# Mutating a nanobody against an AsnC/Lrp protein

The target is a bacterial AsnC/Lrp transcription regulator protein containing a ligand binding domain, and this sequence may be one domain of it: MSAKAFVMVKVEPAATRKVVEQLKKLSGAVVYEVLGPYDIVLDIEADTQKDLTAVLRNSVRTQVGVTVSVTCICF

The starting binder is a nanobody of 120 residues: QVQLQESGGGLVQPGGSLRLSCAASGSTYKINVMGWYRQDPGKGRELVALIDDDLNPKYAGSVKGRFTISRDNAKNTVYLEMSSLKPEDTAVYYCNAEQRPSGYTEVYFWGQGTQVTVSS

Here is the predicted structure of the unmutated complex.
Amino acid sequence: MSAKAFVMVKVEPAATRKVVEQLKKLSGAVVYEVLGPYDIVLDIEADTQKDLTAVLRNSVRTQVGVTVSVTCICF
Amino acid sequence: QVQLQESGGGLVQPGGSLRLSCAASGSTYKINVMGWYRQDPGKGRELVALIDDDLNPKYAGSVKGRFTISRDNAKNTVYLEMSSLKPEDTAVYYCNAEQRPSGYTEVYFWGQGTQVTVSS
């Protein structure tokens, strides 16, 4: 079964462009810059929950300039 | 919101020691995991060490045996004792905190980073 999450990300203002650029390289991801309490909303899908978890840990929440991330798992 | 305040970075010679501290404030939920990541120029943040609220540590292989993570749950403070430091340990070290307020939500907070430089 495929796995899906939405991730809300807050970023240091000087790093927003770079973080968006890096996140857009992820396959299975749609990146939205937003106006709100967070700066980016990420719609991300992977083939398995294990693959989704790995992308979130390795490629999303560890991006330089990210100060807060909130992951909402879809079911 | 959790706020993370780091201290203890600096310049040290190879073979030296440093102790990093990071205090968390502003939370009404327990902090499930605290830890340290580091960033080399041109790379993402890599794991150094994590410690859960039961005080079970986890280390990256490159620091095992040289670094010790510990945590004071009463103060919501995590420590990293670094010894036998090498030039390749030079990085910005970031404090990290993870909360799980529900079964479907994970929240991660990062500090602003503290520079550790190991150089002659």
């Amino acid at each position: 079964m495929s796995a899906k999450a939405f991730v809300m990300v807050k970023v240091e203002p000087a790093a927003t462009r770079k973080v968006v650029e890096q996140l857009k390289k992820l396959s299975g991801a749609v990146v939205y810059e937003v106006l709100g309490p967070y700066d980016i909303v990420l719609d991300i899908e992977a083939d398995t929950q294990k693959d989704l978890t790995a992308v979130l840990r390795n490629s999303v929440r560890t991006q330089v300039g990210v100060t807060v991330s909130v992951t909402c798992i879809c079911f | 919101q959790v706020q993370l305040q780091e201290s203890g970075g600096g310049l040290v010679q190879p073979g030296g020691s440093l102790r990093l501290s990071c205090a968390a404030s502003g939370s009404t939920y327990k902090i499930n995991v605290m830890g340290w990541y580091r960033q080399d120029p041109g790379k993402g943040r890599e794991l150094v060490a994590l410690i859960d609220d039961d005080l079970n540590p986890k280390y990256a292989g490159s620091v095992k045996g040289r670094f010790t993570i510990s945590r004071d749950n009463a103060k919501n403070t995590v420590y990293l004792e670094m010894s036998s430091l090498k030039p390749e340990d030079t990085a910005v070290y970031y404090c990290n905190a993870e909360q799980r307020p529900s079964g479907y939500t994970e929240v991660y907070f990062w500090g602003q980073g503290t520079q550790v430089t190991v150089s002659s």

The site is a target strand, Thr67 to Ile73, and the loop before it, which includes Arg61. The binder's CDR3 and adjoining Trp110 pair with the strand through backbone hydrogen bonds, while its framework residues Tyr37, Gln39 and Arg45 meet the loop. Numbering is sequential along each chain and follows no antibody scheme.

Nothing here is measured in a laboratory: all structures and outcomes are computed. Each trial mutates the best design so far, called the incumbent, and is compared with it.

## Trial 1

What happens when the binder takes Tyr104 to Leu and Tyr108 to Thr? Tyr104 rests against target Phe75, and Tyr108 lies against target Arg61 and hydrogen bonds to it. Their backbones pair with target Ile73 and Ser69, respectively.

The variant comes out behind in the prediction. It has no reliable placement on the target, so the cost of losing two aromatic contacts is only an inference.

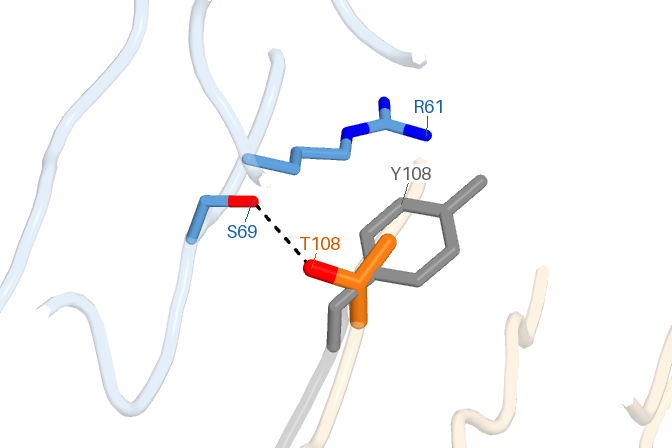
Binder Tyr108 to Thr beside target Arg61 and Ser69, with the old side chain gray, the new one orange and target residues blue. Dashes in these pictures mark polar contacts in a single prediction; a bond that most other predictions lack is treated as absent in the text.

## Trial 2

How does the binder fare with Thr105 to Asp and Tyr108 to Asp? Thr105 only grazes target Val70 and Thr71, while Tyr108 engages target Arg61 and Ser69.

The prediction puts this pair behind the incumbent. Aspartate can pair with arginine, but no dependable complex emerges to show what either new charge does.

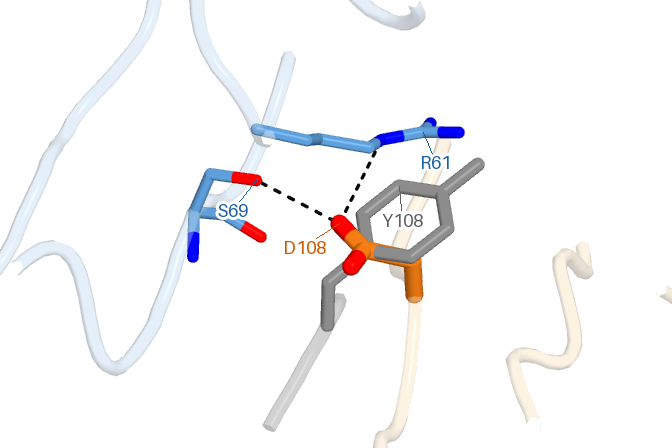
Binder Tyr108 to Asp, with target Arg61 and Ser69.

## Trial 3

What follows from Thr105 to Asn and Glu106 to Phe? Binder Thr105 makes little contact, and Glu106 shares a backbone hydrogen bond with target Thr71.

This design falls behind in the prediction. Its position on the target is uncertain, leaving no contacts to explain the result.

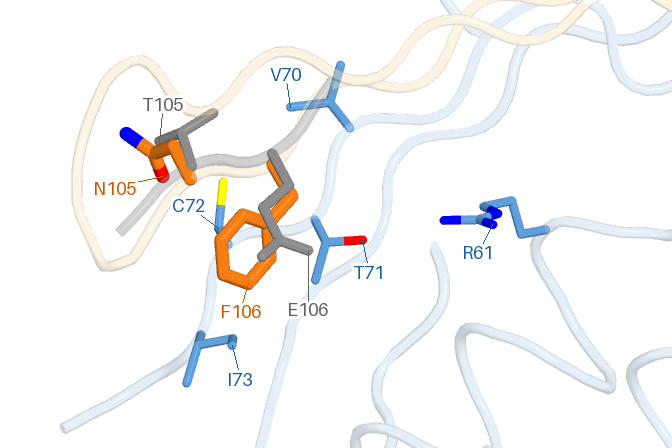
Binder Glu106 to Phe and Thr105 to Asn, with target Arg61 and Val70 through Ile73.

## Trial 4

What do Tyr104 to Lys and Tyr108 to Trp do? These binder tyrosines lean on target Phe75 and Arg61, respectively.

Together they come out behind in the prediction, with no settled binding arrangement. Lysine may be a poor partner for phenylalanine, and tryptophan lacks tyrosine's hydroxyl, but the effects cannot be separated.

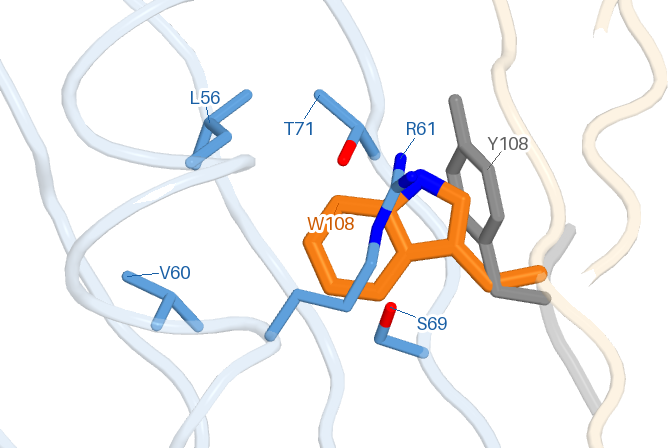
Binder Tyr108 to Trp among target Leu56, Val60, Arg61, Ser69 and Thr71.

## Trial 5

What if Tyr108 to Trp comes with Phe109 to Leu? Binder Tyr108 meets target Arg61, and its neighbor Phe109 covers target Val68.

The incumbent stays ahead in the prediction. The variant cannot be placed with confidence, and the tryptophan it shares with trial 4 is a possible cause.

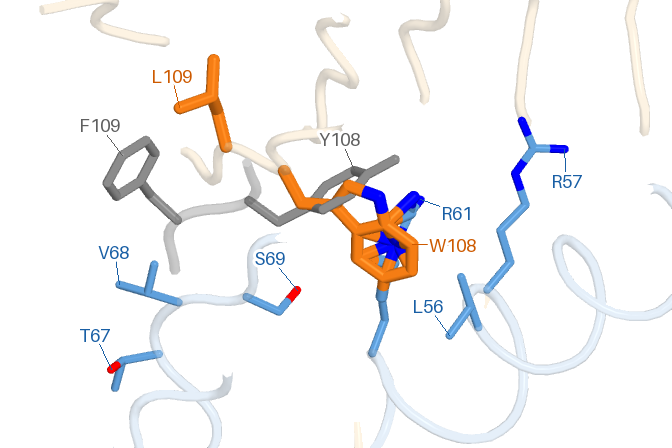
Binder Tyr108 to Trp and Phe109 to Leu, with target residues including Arg61, Val68 and Ser69.

## Trial 6

How do Tyr104 to His and Phe109 to Leu compare with the incumbent? The original binder rings touch target Phe75 and Val68.

The two designs come out about level in the prediction, and the incumbent stays. His104 keeps the backbone bond to target Ile73 and the contact with Phe75, and Leu109 still reaches Val68, although binder Trp110 loses touch with target Val66. Both positions seem to tolerate a smaller side chain that does a similar job.

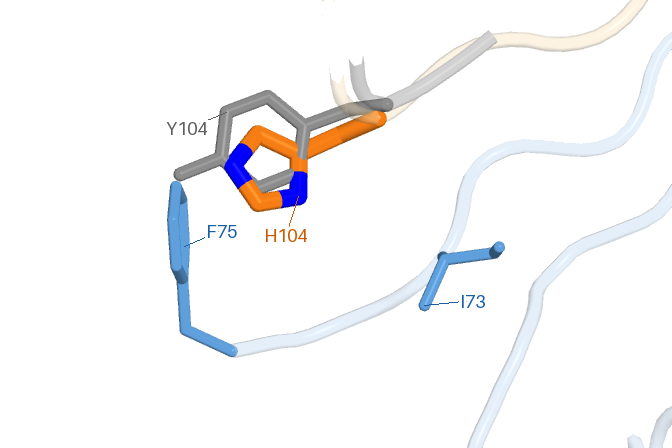
Binder Tyr104 to His, with target Ile73 and Phe75.

## Trial 7

What is the effect of Glu106 to Ser and Tyr108 to Arg? These binder residues pair with the target backbone at Thr71 and Ser69, and the tyrosine also bonds to Arg61.

In the prediction, the variant lands behind. No trustworthy pose results, though repulsion between the new arginine and target Arg61 is a plausible reason.

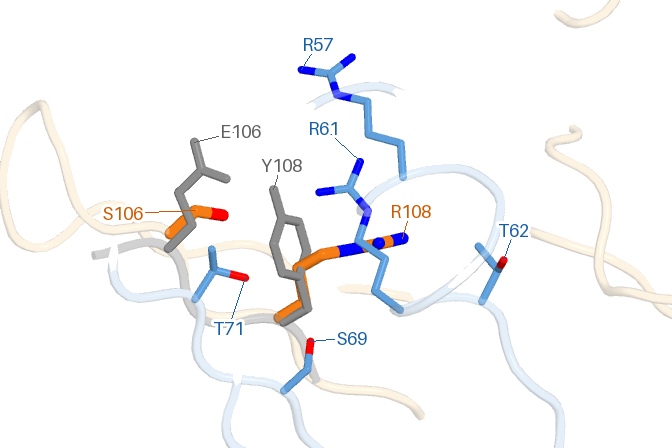
Binder Tyr108 to Arg and Glu106 to Ser, laid onto the earlier design's pose, with target Arg57, Arg61, Thr62, Ser69 and Thr71.

## Trial 8

Where do Thr105 to Ser and Tyr108 to Trp leave the binder? Thr105 brushes target Val70 and Thr71, and Tyr108 sits against target Arg61.

They leave it behind the incumbent in the prediction, without a clear placement. Trp108 has now fared this way with three different partners, which suggests that the bulky ring suits the position poorly.

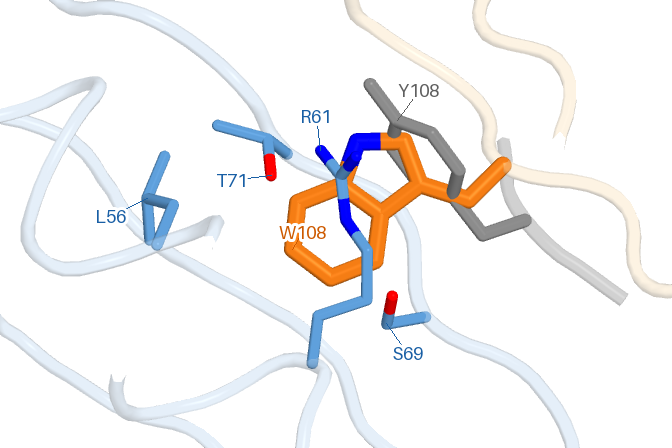
Binder Tyr108 to Trp, with target Leu56, Arg61, Ser69 and Thr71.

## Trial 9

What comes of Tyr104 to Asp and Phe109 to Trp? The existing binder side chains meet nonpolar target residues, Phe75 and Val68.

This pair comes out behind in the prediction, and its complex is too uncertain to read. A charge beside Phe75 or extra bulk over Val68 could be responsible.

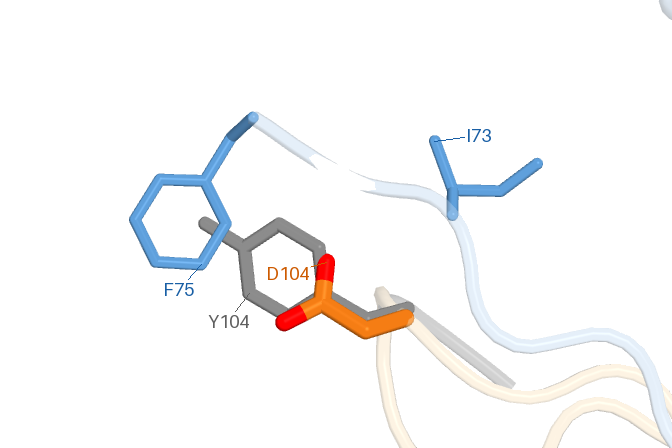
Binder Tyr104 to Asp, with target Ile73 and Phe75.

## Trial 10

What happens with Thr105 to Val and Tyr108 to Asp? Binder Thr105 lightly touches target Val70 and Thr71, and Tyr108 offers target Arg61 a ring and a hydrogen bond.

The variant comes out ahead in the prediction, and both mutations pass into the new incumbent. Asp108 forms a salt bridge with Arg61 and adds a hydrogen bond to target Ser69 while keeping the backbone pairing. Elsewhere, binder Arg100 now lies near the like charge of target Arg57.

Only position 105 distinguishes this design from trial 2, so valine is favored over aspartate there. Its contact with the target remains slight; valine's preference for an extended backbone may instead help CDR3 lie along the strand.

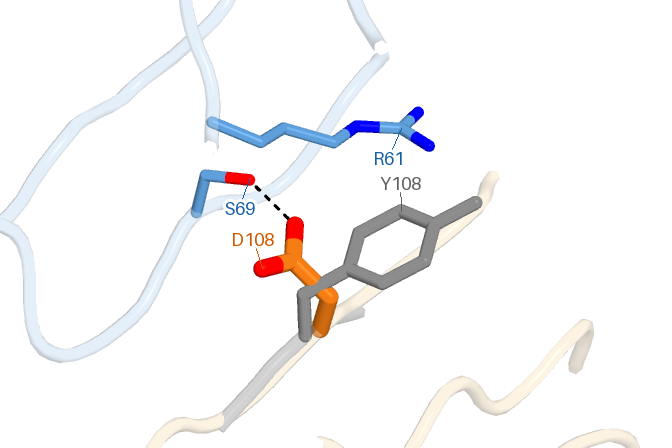
Binder Tyr108 to Asp beside target Arg61 and Ser69.

## Trial 11

How does the new incumbent respond to Arg100 to Met and Tyr104 to Arg? Binder Arg100 is close to target Arg57, and Tyr104 contacts target Ile73 and Phe75.

The prediction places the variant far behind, with no convincing pose. Removing a like charge should help in principle, so suspicion falls on replacing the ring at 104, although neither mutation is tested alone.

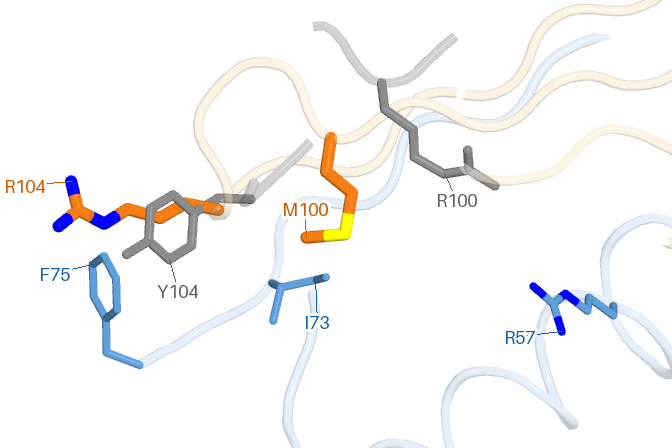
Binder Tyr104 to Arg and Arg100 to Met, with target Arg57, Ile73 and Phe75.

## Trial 12

What do Asn96 to Phe and Glu106 to Trp bring? Binder Asn96 has no consistent target contact. In this incumbent, Glu106 makes a salt bridge with target Arg61 as well as its backbone bond to Thr71.

This design comes out far ahead in the prediction and becomes the incumbent. Phe96 lies against Arg61, while Trp106 keeps the backbone bond and spreads over target Leu56, Thr71 and Ile73. Binder Arg45 gains hydrogen bonds to the target backbone from Arg61 to Gln63, and binder Arg100 is no longer close to Arg57.

The added packing and bonding probably outweigh the loss of Glu106's salt bridge and of the packing between binder Tyr104 and target Phe75, and between binder Asp108 and Arg61. Neither mutation can take sole credit.

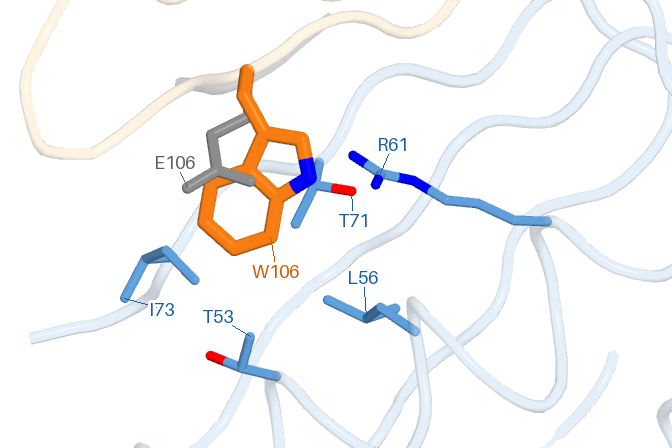
Binder Glu106 to Trp among target Thr53, Leu56, Arg61, Thr71 and Ile73.

## Trial 13

What results from Tyr104 to Phe and Asp108 to Tyr? Binder Tyr104 now makes only its backbone bond to target Ile73, while Asp108 holds its salt bridge with target Arg61.

The pair finishes far behind in the prediction. Phe104 reaches target Phe75, Tyr108 rests on Arg61, and binder Tyr37 gains a hydrogen bond to that arginine. However, the salt bridge disappears, and binder Arg45 loses its bonds to the target backbone at Arg61 and Gln63 and its contact with Val64. These losses around the loop are the likely cost.

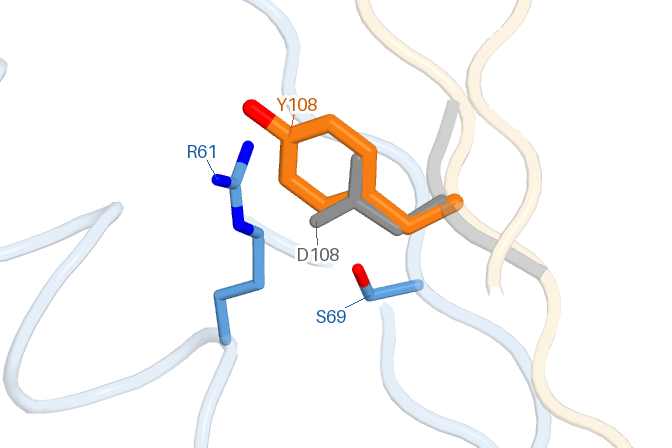
Binder Asp108 to Tyr, with target Arg61 and Ser69.

## Trial 14

What if Tyr104 to Phe accompanies Trp106 to Asn? Binder Tyr104 pairs with the backbone of target Ile73, and Trp106 covers target Leu56, Thr71 and Ile73.

The prediction puts this variant ahead, and both mutations are carried forward. Phe104 nestles against target Ile73 and Phe75, a nonpolar surface suited to its ring, while Asn106 retains only the backbone bond to Thr71. The gain may come from packing at 104, though the contacts do not explain why losing the tryptophan is tolerated. Since Phe104 also appears in trial 13, Asp108 to Tyr looks the likelier cause of that setback.

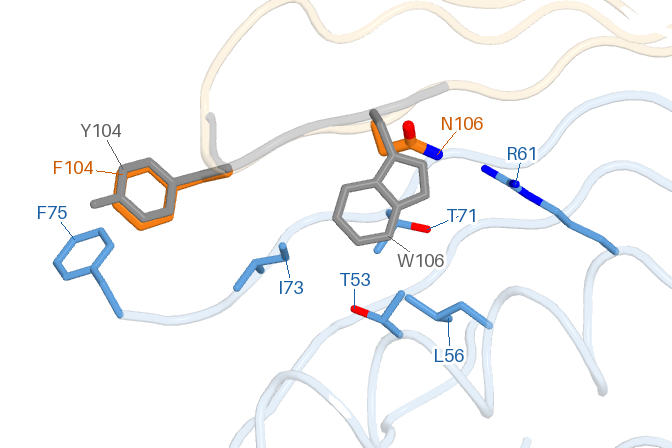
Binder Trp106 to Asn and Tyr104 to Phe, with target residues including Leu56, Thr71, Ile73 and Phe75.

## Trial 15

How do Arg100 to Tyr and Asn106 to Trp fare? Binder Arg100 is again near target Arg57, and Asn106 contributes its backbone bond to target Thr71.

They come out behind in the prediction. Tyr100 finds no lasting contact, Trp106 touches target Thr53, Leu56, Thr71 and Ile73, and binder Asp108 loses a hydrogen bond to target Ser69. That loss may matter, and more packing at 106 evidently does not guarantee a gain.

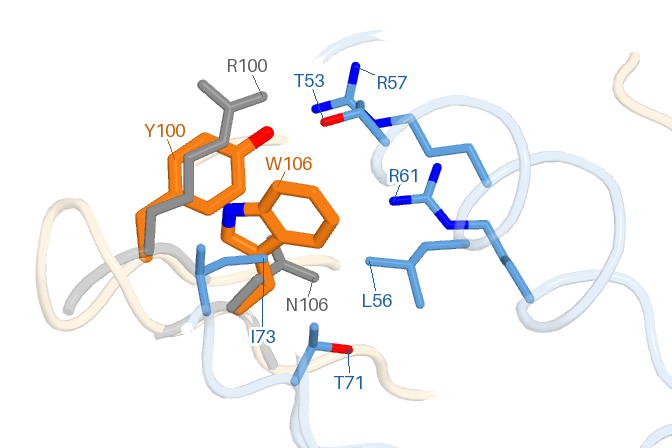
Binder Asn106 to Trp and Arg100 to Tyr, with target residues including Thr53, Leu56, Arg57, Thr71 and Ile73.

## Trial 16

What happens with Phe96 to Glu and Val107 to Gln? Binder Phe96 lies against target Arg61, and Val107 against target Val70.

The variant falls far behind in the prediction and has no reliable placement. Glutamate could in principle pair with Arg61, but making both of these nonpolar residues polar probably sacrifices useful packing.

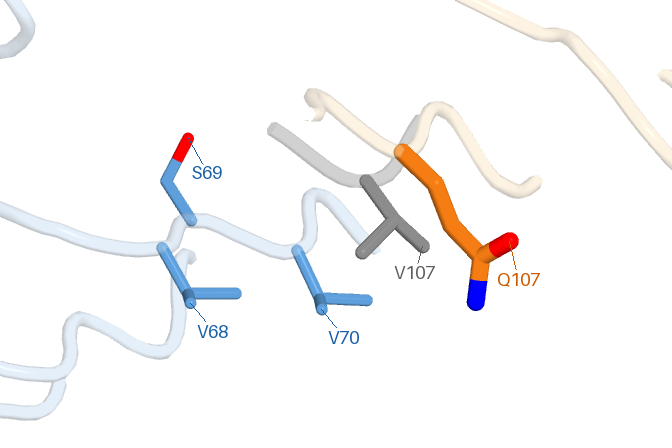
Binder Val107 to Gln, with target Val68, Ser69 and Val70.

## The final design

The best design is the incumbent from trial 14, which comes out far ahead of the start in the prediction and has a confidently modelled interface. Relative to the start, it carries Asn96 to Phe, Tyr104 to Phe, Thr105 to Val, Glu106 to Asn and Tyr108 to Asp.

Its sequence is: QVQLQESGGGLVQPGGSLRLSCAASGSTYKINVMGWYRQDPGKGRELVALIDDDLNPKYAGSVKGRFTISRDNAKNTVYLEMSSLKPEDTAVYYCFAEQRPSGFVNVDFWGQGTQVTVSS

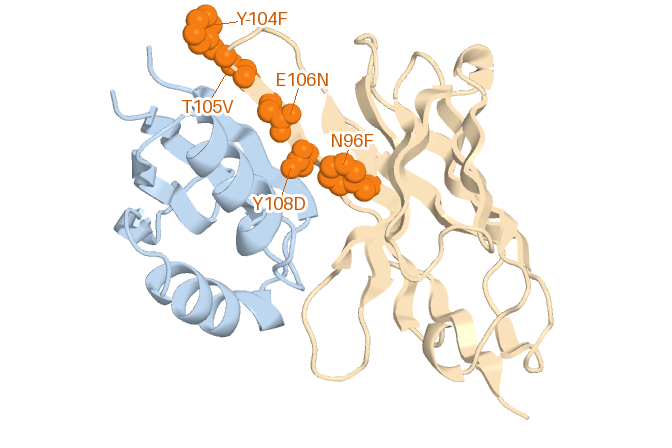
The whole final complex, with the target pale blue, the binder pale orange and side chains that differ from the start as orange spheres.

## What this target wants from a binder

The predictions favor an extended binder strand whose positions 104, 106, 108 and 110 pair with the backbone of target Ile73, Thr71, Ser69 and Thr67. Nonpolar side chains accompany it: binder Phe104 on target Ile73 and Phe75, Val107 on target Val70, and Phe109 on target Val68, where leucine also seems tolerable. Valine is preferred to aspartate at 105, and 106 needs no large side chain.

Around target Arg61, the predictions favor acids together with aromatic rings. Binder Asp108 and Glu98 supply salt bridges, while Tyr37, Phe96 and Trp110 pack around the arginine. Framework Gln39 and Arg45 engage the rest of the target loop.

Because mutations come in pairs, the cautions are inferences. The predictions argue against tryptophan or arginine at binder position 108, giving up the salt bridge there, charged residues at 104, and making 96 and 107 polar together.